# Fitting an antibody to a helical site on a dehydratase

A single arginine stands near the C-terminal end of 4a-hydroxytetrahydrobiopterin dehydratase from Bacillales, our target. Around it lies a mostly helical site where leucines and aromatic rings mix with polar and charged side chains. The binder is an antibody Fv of 226 residues. All structures and changes in binding described here come from computation, not experiment.

Target sequence: MEDVKVQAEKMDGWSVENEVVIRKFKFVKYLDGISFAEKIGTYAESVQHHPFISIDYTTVTVSWTTHSKNALTEKDIAAAKACNNLYRLFN

Starting design: VH: QVQLVQSGAEVKKPGASVKVSCKAFGYSFLFHRMHWVRQAPGQGLEWVGWIVPRFGRTNYAQKFQGRVTMTRDTSISTAYMELSRLRSDDTAVYYCARGGEYDPAIDIWGQGTMVTVSS VL: DIQMTQSPSSVSASVGDRVTIACRASESIDDSLNWYQQRPGKAPQLLIYAADSLQSGVPSRFSGSGSGTDFTLTINSLQPEDFATYYCQQDYKAPLTFGGGTKLEIK

The two are predicted to dock like this:
Amino acid sequence: MEDVKVQAEKMDGWSVENEVVIRKFKFVKYLDGISFAEKIGTYAESVQHHPFISIDYTTVTVSWTTHSKNALTEKDIAAAKACNNLYRLFN
Amino acid sequence: QVQLVQSGAEVKKPGASVKVSCKAFGYSFLFHRMHWVRQAPGQGLEWVGWIVPRFGRTNYAQKFQGRVTMTRDTSISTAYMELSRLRSDDTAVYYCARGGEYDPAIDIWGQGTMVTVSS
Amino acid sequence: DIQMTQSPSSVSASVGDRVTIACRASESIDDSLNWYQQRPGKAPQLLIYAADSLQSGVPSRFSGSGSGTDFTLTINSLQPEDFATYYCQQDYKAPLTFGGGTKLEIK
Repeated sequence: MEDVKVQAEKMDGWSVENEVVIRKFKFVKYLDGISFAEKIGTYAESVQHHPFISIDYTTVTVSWTTHSKNALTEKDIAAAKACNNLYRLFN
Repeated sequence: QVQLVQSGAEVKKPGASVKVSCKAFGYSFLFHRMHWVRQAPGQGLEWVGWIVPRFGRTNYAQKFQGRVTMTRDTSISTAYMELSRLRSDDTAVYYCARGGEYDPAIDIWGQGTMVTVSS
Repeated sequence: DIQMTQSPSSVSASVGDRVTIACRASESIDDSLNWYQQRPGKAPQLLIYAADSLQSGVPSRFSGSGSGTDFTLTINSLQPEDFATYYCQQDYKAPLTFGGGTKLEIK
């Protein structure tokens, strides 16, 4: 396995800041952003690993970190990839 | 129960077209890509393309570009693949198959539709 | 296009054996590698996704490993129902491509 930091820097659309990966997702319709956030929530519950989600009109910002480690882990990488795959179904 | 049910076997002559249907049950049709994959008798698997059901956006393998059209009817959760200008080497089982929401892997396959092209 | 090369094309083994099947990508696909089992006359079934993640309902005797270009499917303690054809497949980028398959036969 590649180092988590290296993996984080490769992920399409995500930025790495202070052991957090962050991405803004843009939508045409407000309710698509709500639906996206709900599906991210469903993923988070299934893996018991939860993001910060902010919704500002048609922009949804999602950030992942592993609070128990105060660092990025493989859980954050997997979660970010899941968000990317999900987002492709909205555009 | 999640499943994909395809239309029945078809026998066609060279030059004709075929349209195979794939009805989805037990899951949210709009939020999974639908793939089409074929397998000639005794041969391996060959990806034909995918459709994003929500928008109807498609991606086709280059060898089928210009001959294949993938569509869907969201009101009945059904995907379609139409292949035109058929030739004998299009004889194959055609599968529809669903991709995942969070991981793209194809996780559910239809039962397959045999399409035979002969003179 | 990313070419997927499987080896061997066929393997003969006995119930209880351990079998490994190799898959090589023509360029790096990170961990975007899936394994499928296909029994005669049936549709393929997903075994492993993302190189090493076991699909729900698949027995733990199946495992996957690898990243980049070299990947392996391992079946520990073969069972009679495991005699089938196995395909690797990349979903890193379109067009999606499959390996040529590995037929696992009873010895």

Numbering runs sequentially along each chain and follows no antibody scheme. Each trial makes a mutation in the template, meaning the best design so far, and is judged against it.

## Trial 1: heavy-chain Arg57Gln

With Arg57Gln, the binder is predicted to hold the target far less firmly. In the template, this CDR-H2 arginine hydrogen-bonds to the backbone of target Arg88 and Asn91. The variant cannot be placed reliably, so its contacts are unknown. Glutamine is shorter and uncharged, and may be a poorer partner for that stretch of backbone. We keep the arginine.

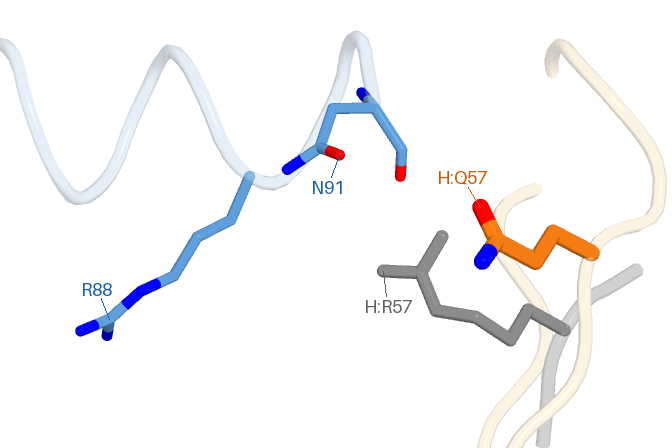
Heavy-chain Arg57Gln, with the old side chain in gray, the new one in orange, and target Arg88 and Asn91 in blue. Dashes in these pictures mark polar contacts in a single prediction; a bond that most other predictions lack is treated as absent in the text.

## Trial 2: heavy-chain Glu101Ile

With Glu101Ile in place, the target is predicted to be engaged about as well as by the template. This CDR-H3 glutamate forms a salt bridge with target Lys39, rests against Leu89, and uses its backbone to hydrogen-bond with Asn85 and the backbone of Leu86. Isoleucine retains only the Leu86 and Leu89 contacts. The salt bridge therefore seems dispensable, although the template stays as it is.

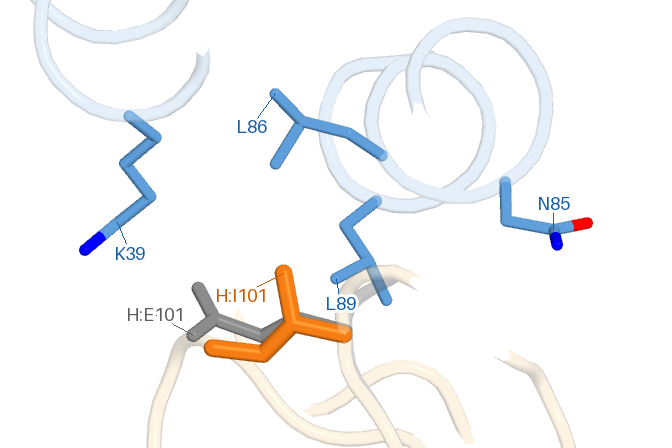
Heavy-chain Glu101Ile with target Lys39, Asn85, Leu86 and Leu89.

## Trial 3: light-chain Asp52Leu

For the Asp52Leu variant, the prediction is simple: it binds about the same. Neither aspartate nor leucine keeps up a contact with the target from this CDR-L2 position, which probably explains why trading a charge for a hydrophobic group matters so little. The mutation is not adopted.

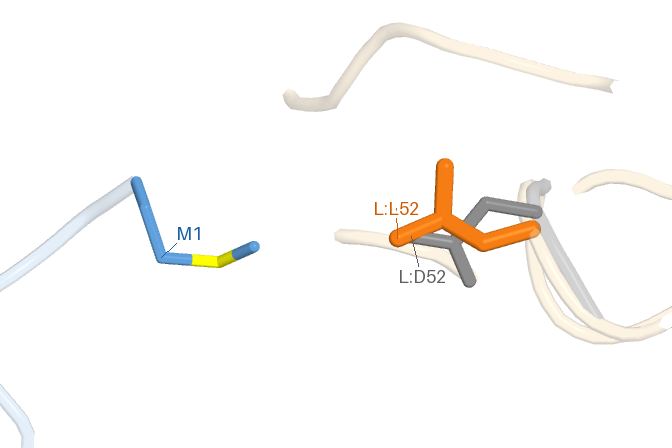
Light-chain Asp52Leu with target Met1.

## Trial 4: heavy-chain Pro104Lys

In the model, the Pro104Lys variant looks like a far worse binder than the template. The CDR-H3 proline lies against target Asn85, while the lysine variant has no trustworthy bound arrangement. Proline restricts the backbone and may help shape the loop, a job that a long, flexible lysine would do poorly. Proline stays.

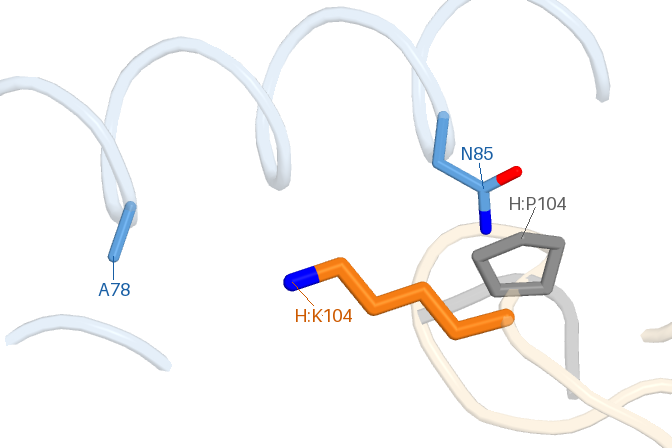
Heavy-chain Pro104Lys, laid onto the earlier design's pose, with target Ala78 and Asn85.

## Trial 5: heavy-chain Arg33Glu

The Arg33Glu variant's predicted affinity rises above the template's. The original CDR-H1 arginine sits close to target Arg88, putting positive charge next to positive charge. Glutamate forms a salt bridge with that same residue, so the likely explanation is that a repulsion has become an attraction. This variant becomes the template.

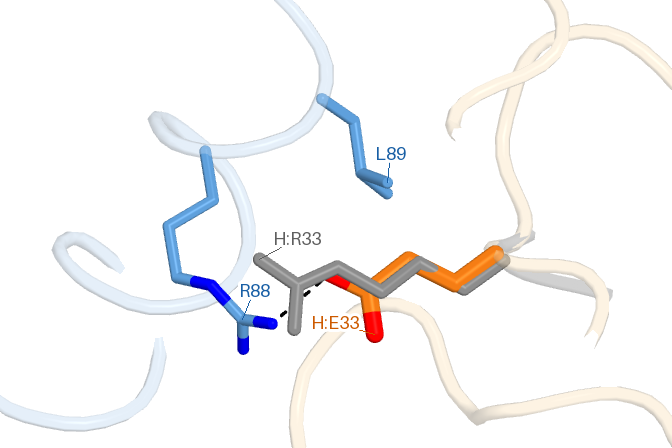
Heavy-chain Arg33Glu with target Arg88 and Leu89.

## Trial 6: heavy-chain Gly100Arg

The Gly100Arg variant is expected to bind about as well as the template. The backbone at this CDR-H3 position switches its hydrogen bond from target Asn85 to Arg88. Heavy-chain Glu101 and Pro104 also let go of target Asn85, but heavy-chain Tyr102 gains a backbone bond to it, and heavy-chain Val52 meets target Leu89. Gains and losses appear to cancel, and we keep glycine.

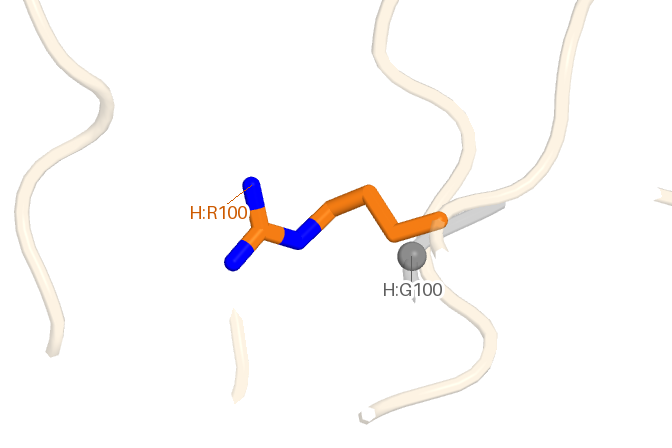
Close-up of heavy-chain Gly100Arg.

## Trial 7: heavy-chain Tyr102Trp

With Tyr102Trp, the modelled binder holds the target less firmly. This CDR-H3 tyrosine nestles among target Lys39, Tyr43, Ala82 and Leu86 and hydrogen-bonds to the Lys39 backbone. Tryptophan touches the same residues but lacks that bond. Next door, heavy-chain Glu101 loses its contacts with target Leu86 and Leu89, suggesting that the larger ring displaces the loop. New packing by heavy-chain Val52 and Arg54, on target Leu89 and Phe90 respectively, apparently cannot compensate. Tyrosine stays.

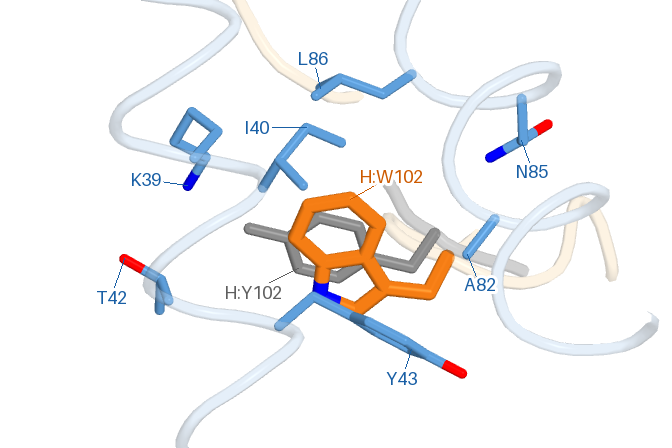
Heavy-chain Tyr102Trp among target residues including Lys39, Tyr43, Ala82 and Leu86.

## Trial 8: heavy-chain Glu101Arg

With Glu101Arg in place, computed binding is about as good as the template's. Arginine gives up the salt bridge to target Lys39 and the contact with Leu89. It lies against Lys39 and Leu86 and preserves the backbone bonds to Asn85 and Leu86. Since acidic, hydrophobic and basic side chains fare alike, this position probably contributes mainly through its backbone. The template is unchanged.

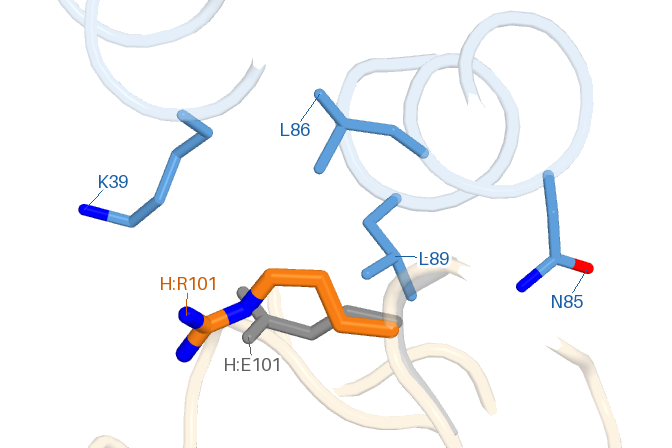
Heavy-chain Glu101Arg with target Lys39, Asn85, Leu86 and Leu89.

## Trial 9: heavy-chain Tyr102His

Here is the prediction for Tyr102His: it binds the target worse. Histidine keeps the hydrogen bond to the target Lys39 backbone and most of the packing, but no longer reaches Ala82. It takes over a backbone bond to target Asn85 from heavy-chain Gly100. Meanwhile, heavy-chain Glu101 loses its bond to target Leu86, and heavy-chain Glu33 gains contact with target Leu89.

A larger and a smaller ring both fall short, so we infer that tyrosine's size and hydroxyl together suit this spot, and we keep it.

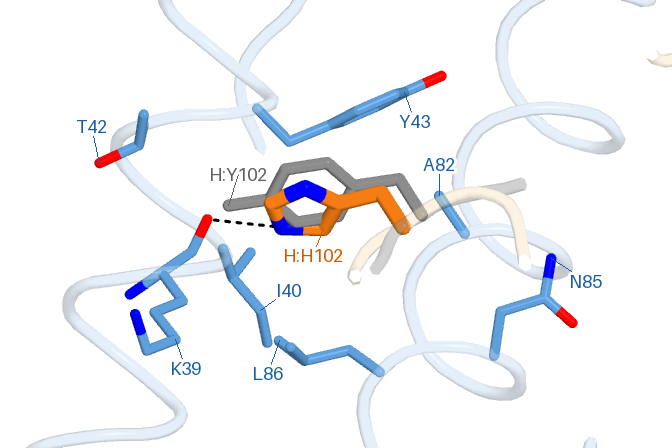
Heavy-chain Tyr102His among target residues including Lys39, Tyr43, Ala82, Asn85 and Leu86.

## Trial 10: heavy-chain Arg57His

As modelled, the Arg57His variant looks like a worse binder than the template. Histidine hydrogen-bonds to the backbone of target Asn91, just as arginine does in the current template, so the local contacts do not explain the loss. Farther off, backbone bonding to target Asn85 shifts from heavy-chain Gly100 and Glu101 to Tyr102. Taken with the glutamine result, this suggests that arginine's reach or charge matters. Arginine stays.

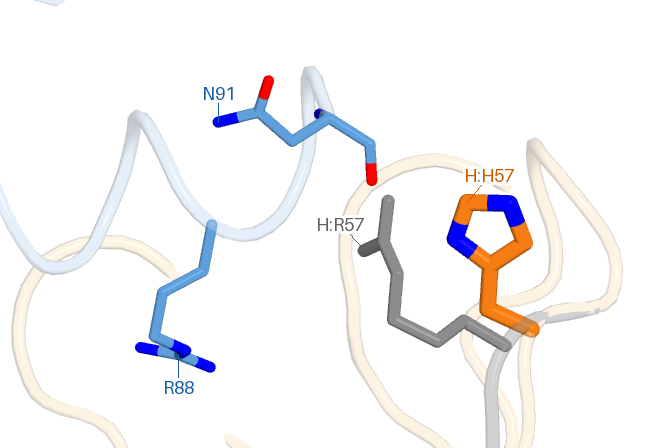
Heavy-chain Arg57His with target Arg88 and Asn91.

## Trial 11: heavy-chain Glu33Asn

The Glu33Asn variant's computed affinity sinks below the template's. Asparagine loses the salt bridge with target Arg88 and only grazes Leu89. Because a neutral residue also avoids the original repulsion, the result suggests that glutamate's attraction has value of its own. We retain glutamate.

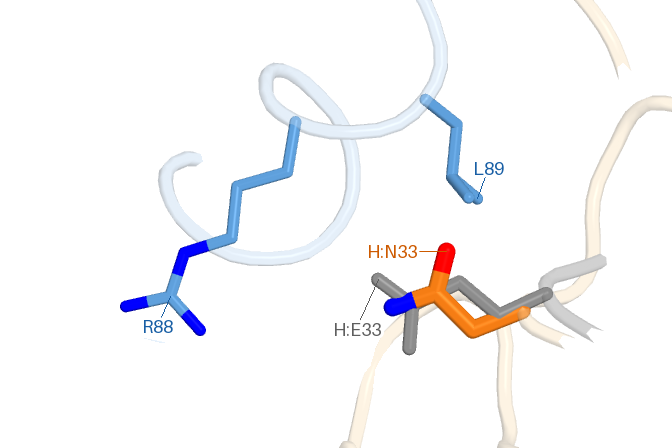
Heavy-chain Glu33Asn with target Arg88 and Leu89.

## Trial 12: heavy-chain Pro104Tyr

The Pro104Tyr variant is expected to bind less avidly than the template. Tyrosine touches target Asn85, as proline does, and reaches Arg88 too. Heavy-chain Val52 meets target Leu89, and heavy-chain Asp103 gains a backbone bond to target Arg88. Backbone bonding to target Asn85 again moves from heavy-chain Gly100 and Glu101 to Tyr102. Added contacts evidently guarantee nothing, and losing proline's constraint on the loop could account for both results at this position. Proline is kept.

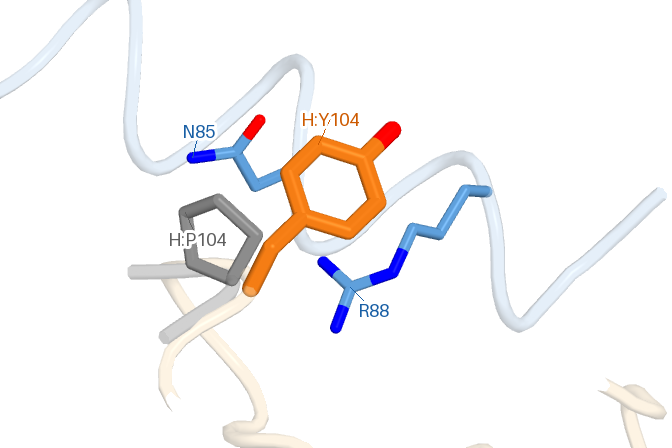
Heavy-chain Pro104Tyr with target Asn85 and Arg88.

## Trial 13: heavy-chain Gly100Pro

With Gly100Pro, the binder is predicted to hold the target less firmly. Glycine's backbone bond to target Asn85 disappears, and proline makes no lasting contact. Heavy-chain Glu101 also loses its backbone bonds to target Asn85 and Leu86. Proline has restricted geometry and no amide hydrogen, either of which could upset this segment.

New contacts appear between heavy-chain Val52 and target Leu89, heavy-chain Tyr102 and target Asn85, and light-chain Asp30 and target Lys10, but seem insufficient. Glycine stays.

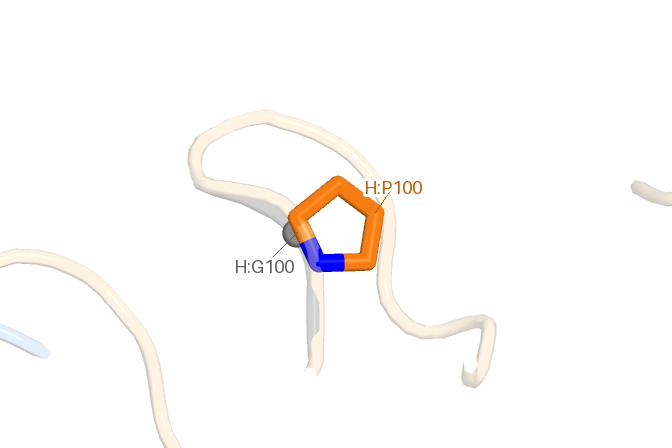
Close-up of heavy-chain Gly100Pro.

## Trial 14: heavy-chain Phe55Lys

With Phe55Lys in place, the target is predicted to be engaged better than by the template. The CDR-H2 phenylalanine rests on target Phe90 and Asn91, whereas lysine touches only Asn91. Elsewhere, heavy-chain Glu33 and Val52 settle against target Leu89, and light-chain Asp30 forms a salt bridge with target Lys10.

A flexible, positive side chain may suit the target's polar C-terminus, or removing the ring may let neighbouring residues sit closer. The trial cannot separate these ideas. The variant, which also carries heavy-chain Arg33Glu, becomes the template.

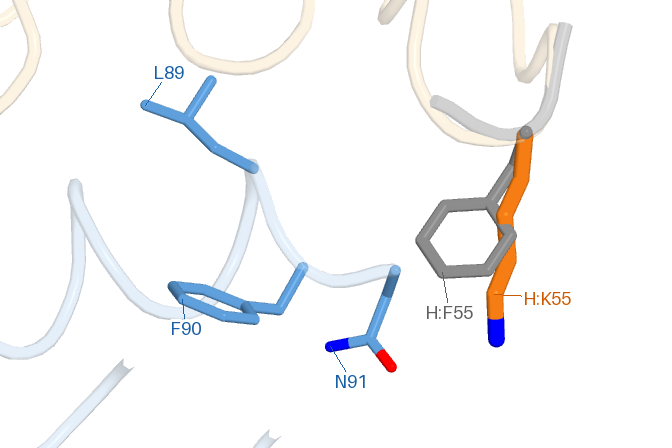
Heavy-chain Phe55Lys with target Leu89, Phe90 and Asn91.

## Trial 15: heavy-chain Asp103Asn

For Asp103Asn, the prediction comes down to this: it binds about the same. Aspartate and asparagine each just brush target Asn85 from this CDR-H3 position, so the charge seems to contribute little. The template is unchanged.

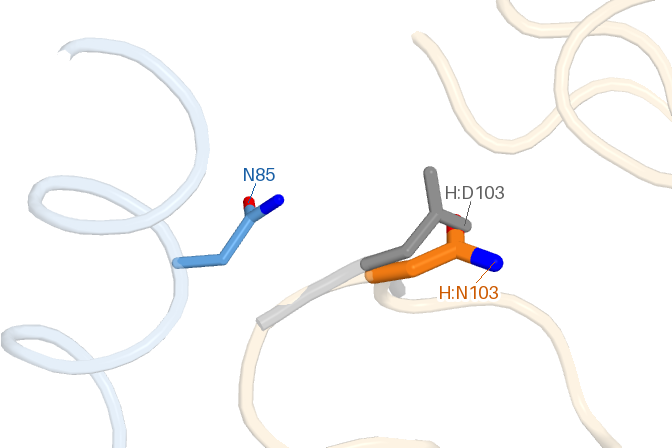
Heavy-chain Asp103Asn with target Asn85.

## Trial 16: heavy-chain Gly100Asp

By computation, the Gly100Asp variant looks like a worse binder than the template. The backbone bond to target Asn85 is lost, and no stable contact replaces it. Size alone is an unlikely cause, since arginine is tolerated here. Glycine and arginine both keep a backbone bond to the target, while proline and aspartate do not, which may be the important distinction. We keep glycine.

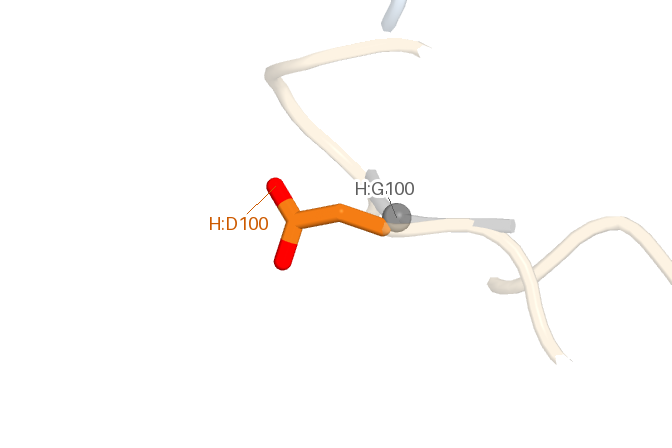
Close-up of heavy-chain Gly100Asp.

## Trial 17: light-chain Asp31Glu

The Asp31Glu variant's predicted affinity stays roughly level with the template's. The CDR-L1 aspartate forms a salt bridge with target Lys81, whereas the longer glutamate only skims Lys81 and Met1. This bridge may be worth little, as is common when water competes for surface charges. The mutation is not carried forward.

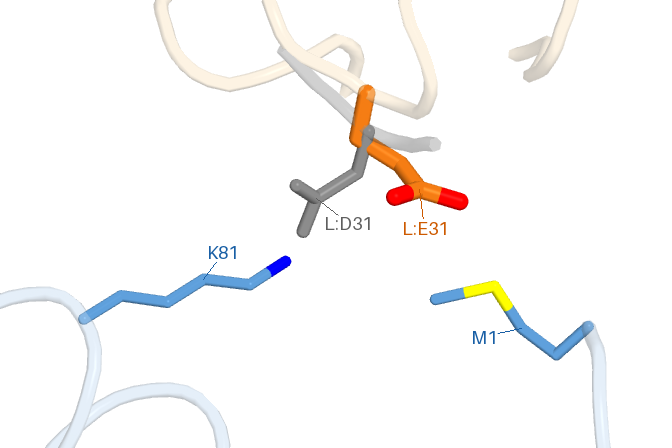
Light-chain Asp31Glu with target Met1 and Lys81.

## Trial 18: heavy-chain Arg54Lys

The Arg54Lys variant is expected to bind more avidly than the template. At this CDR-H2 position, both residues form a salt bridge with target Asp32 and lie against Phe90. Elsewhere, the bridge between light-chain Asp30 and target Lys10 is lost. These contacts do not explain the improvement. The variant becomes the template.

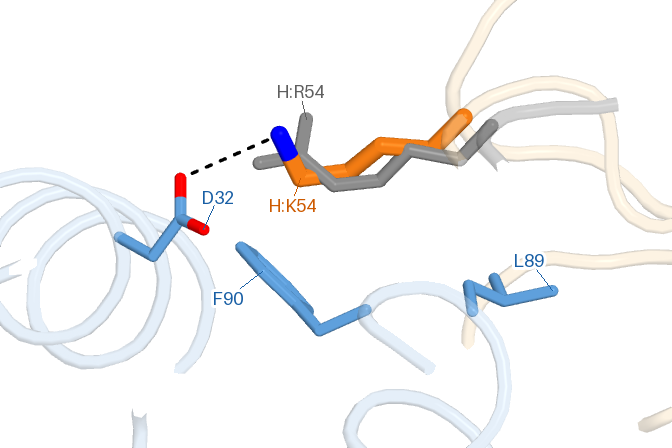
Heavy-chain Arg54Lys with target Asp32, Leu89 and Phe90.

## The final design: heavy-chain Arg33Glu/Arg54Lys/Phe55Lys

The best design combines these three mutations with an unchanged light chain. It is predicted to bind far better than the starting design, with moderate confidence in the modelled interface.

Final design: VH: QVQLVQSGAEVKKPGASVKVSCKAFGYSFLFHEMHWVRQAPGQGLEWVGWIVPKKGRTNYAQKFQGRVTMTRDTSISTAYMELSRLRSDDTAVYYCARGGEYDPAIDIWGQGTMVTVSS VL: DIQMTQSPSSVSASVGDRVTIACRASESIDDSLNWYQQRPGKAPQLLIYAADSLQSGVPSRFSGSGSGTDFTLTINSLQPEDFATYYCQQDYKAPLTFGGGTKLEIK

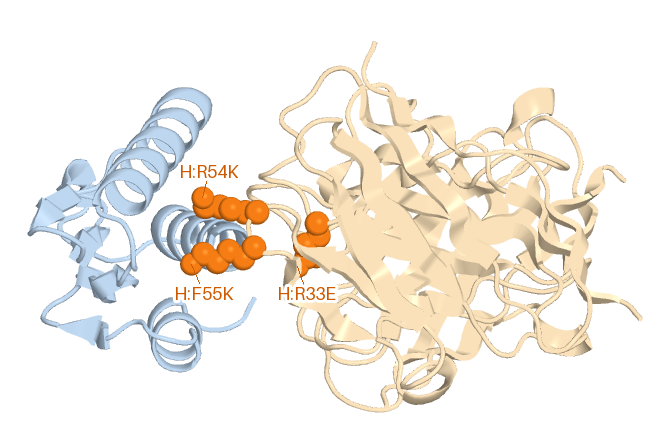
The whole final complex, with the target in pale blue, the binder in pale orange, and side chains that differ from the start as orange spheres.

## What this target wants from a binder

The predictions favor an interface carried by the heavy chain. They prefer glutamate at heavy-chain position 33, opposite target Arg88, over a positive arginine or a neutral asparagine. In CDR-H2 they favor basic side chains: Lys54 facing target Asp32, Lys55 beside target Asn91, and Arg57 reaching the backbone of target Arg88 and Asn91. Heavy-chain Phe31 rests on target Lys39 and Phe90, and heavy-chain Val52 on target Leu89, although no trial mutates either.

In CDR-H3, the predictions favor Tyr102 fitted among target Lys39, Tyr43, Ala82 and Leu86, Pro104 against target Asn85, and a residue at position 100, such as glycine, that preserves backbone bonding. They advise against resizing that aromatic ring, replacing that proline, placing proline or aspartate at position 100, or shortening heavy-chain Arg57. Heavy-chain positions 101 and 103 and light-chain positions 31 and 52 tolerate the mutations tried, even where a salt bridge is lost.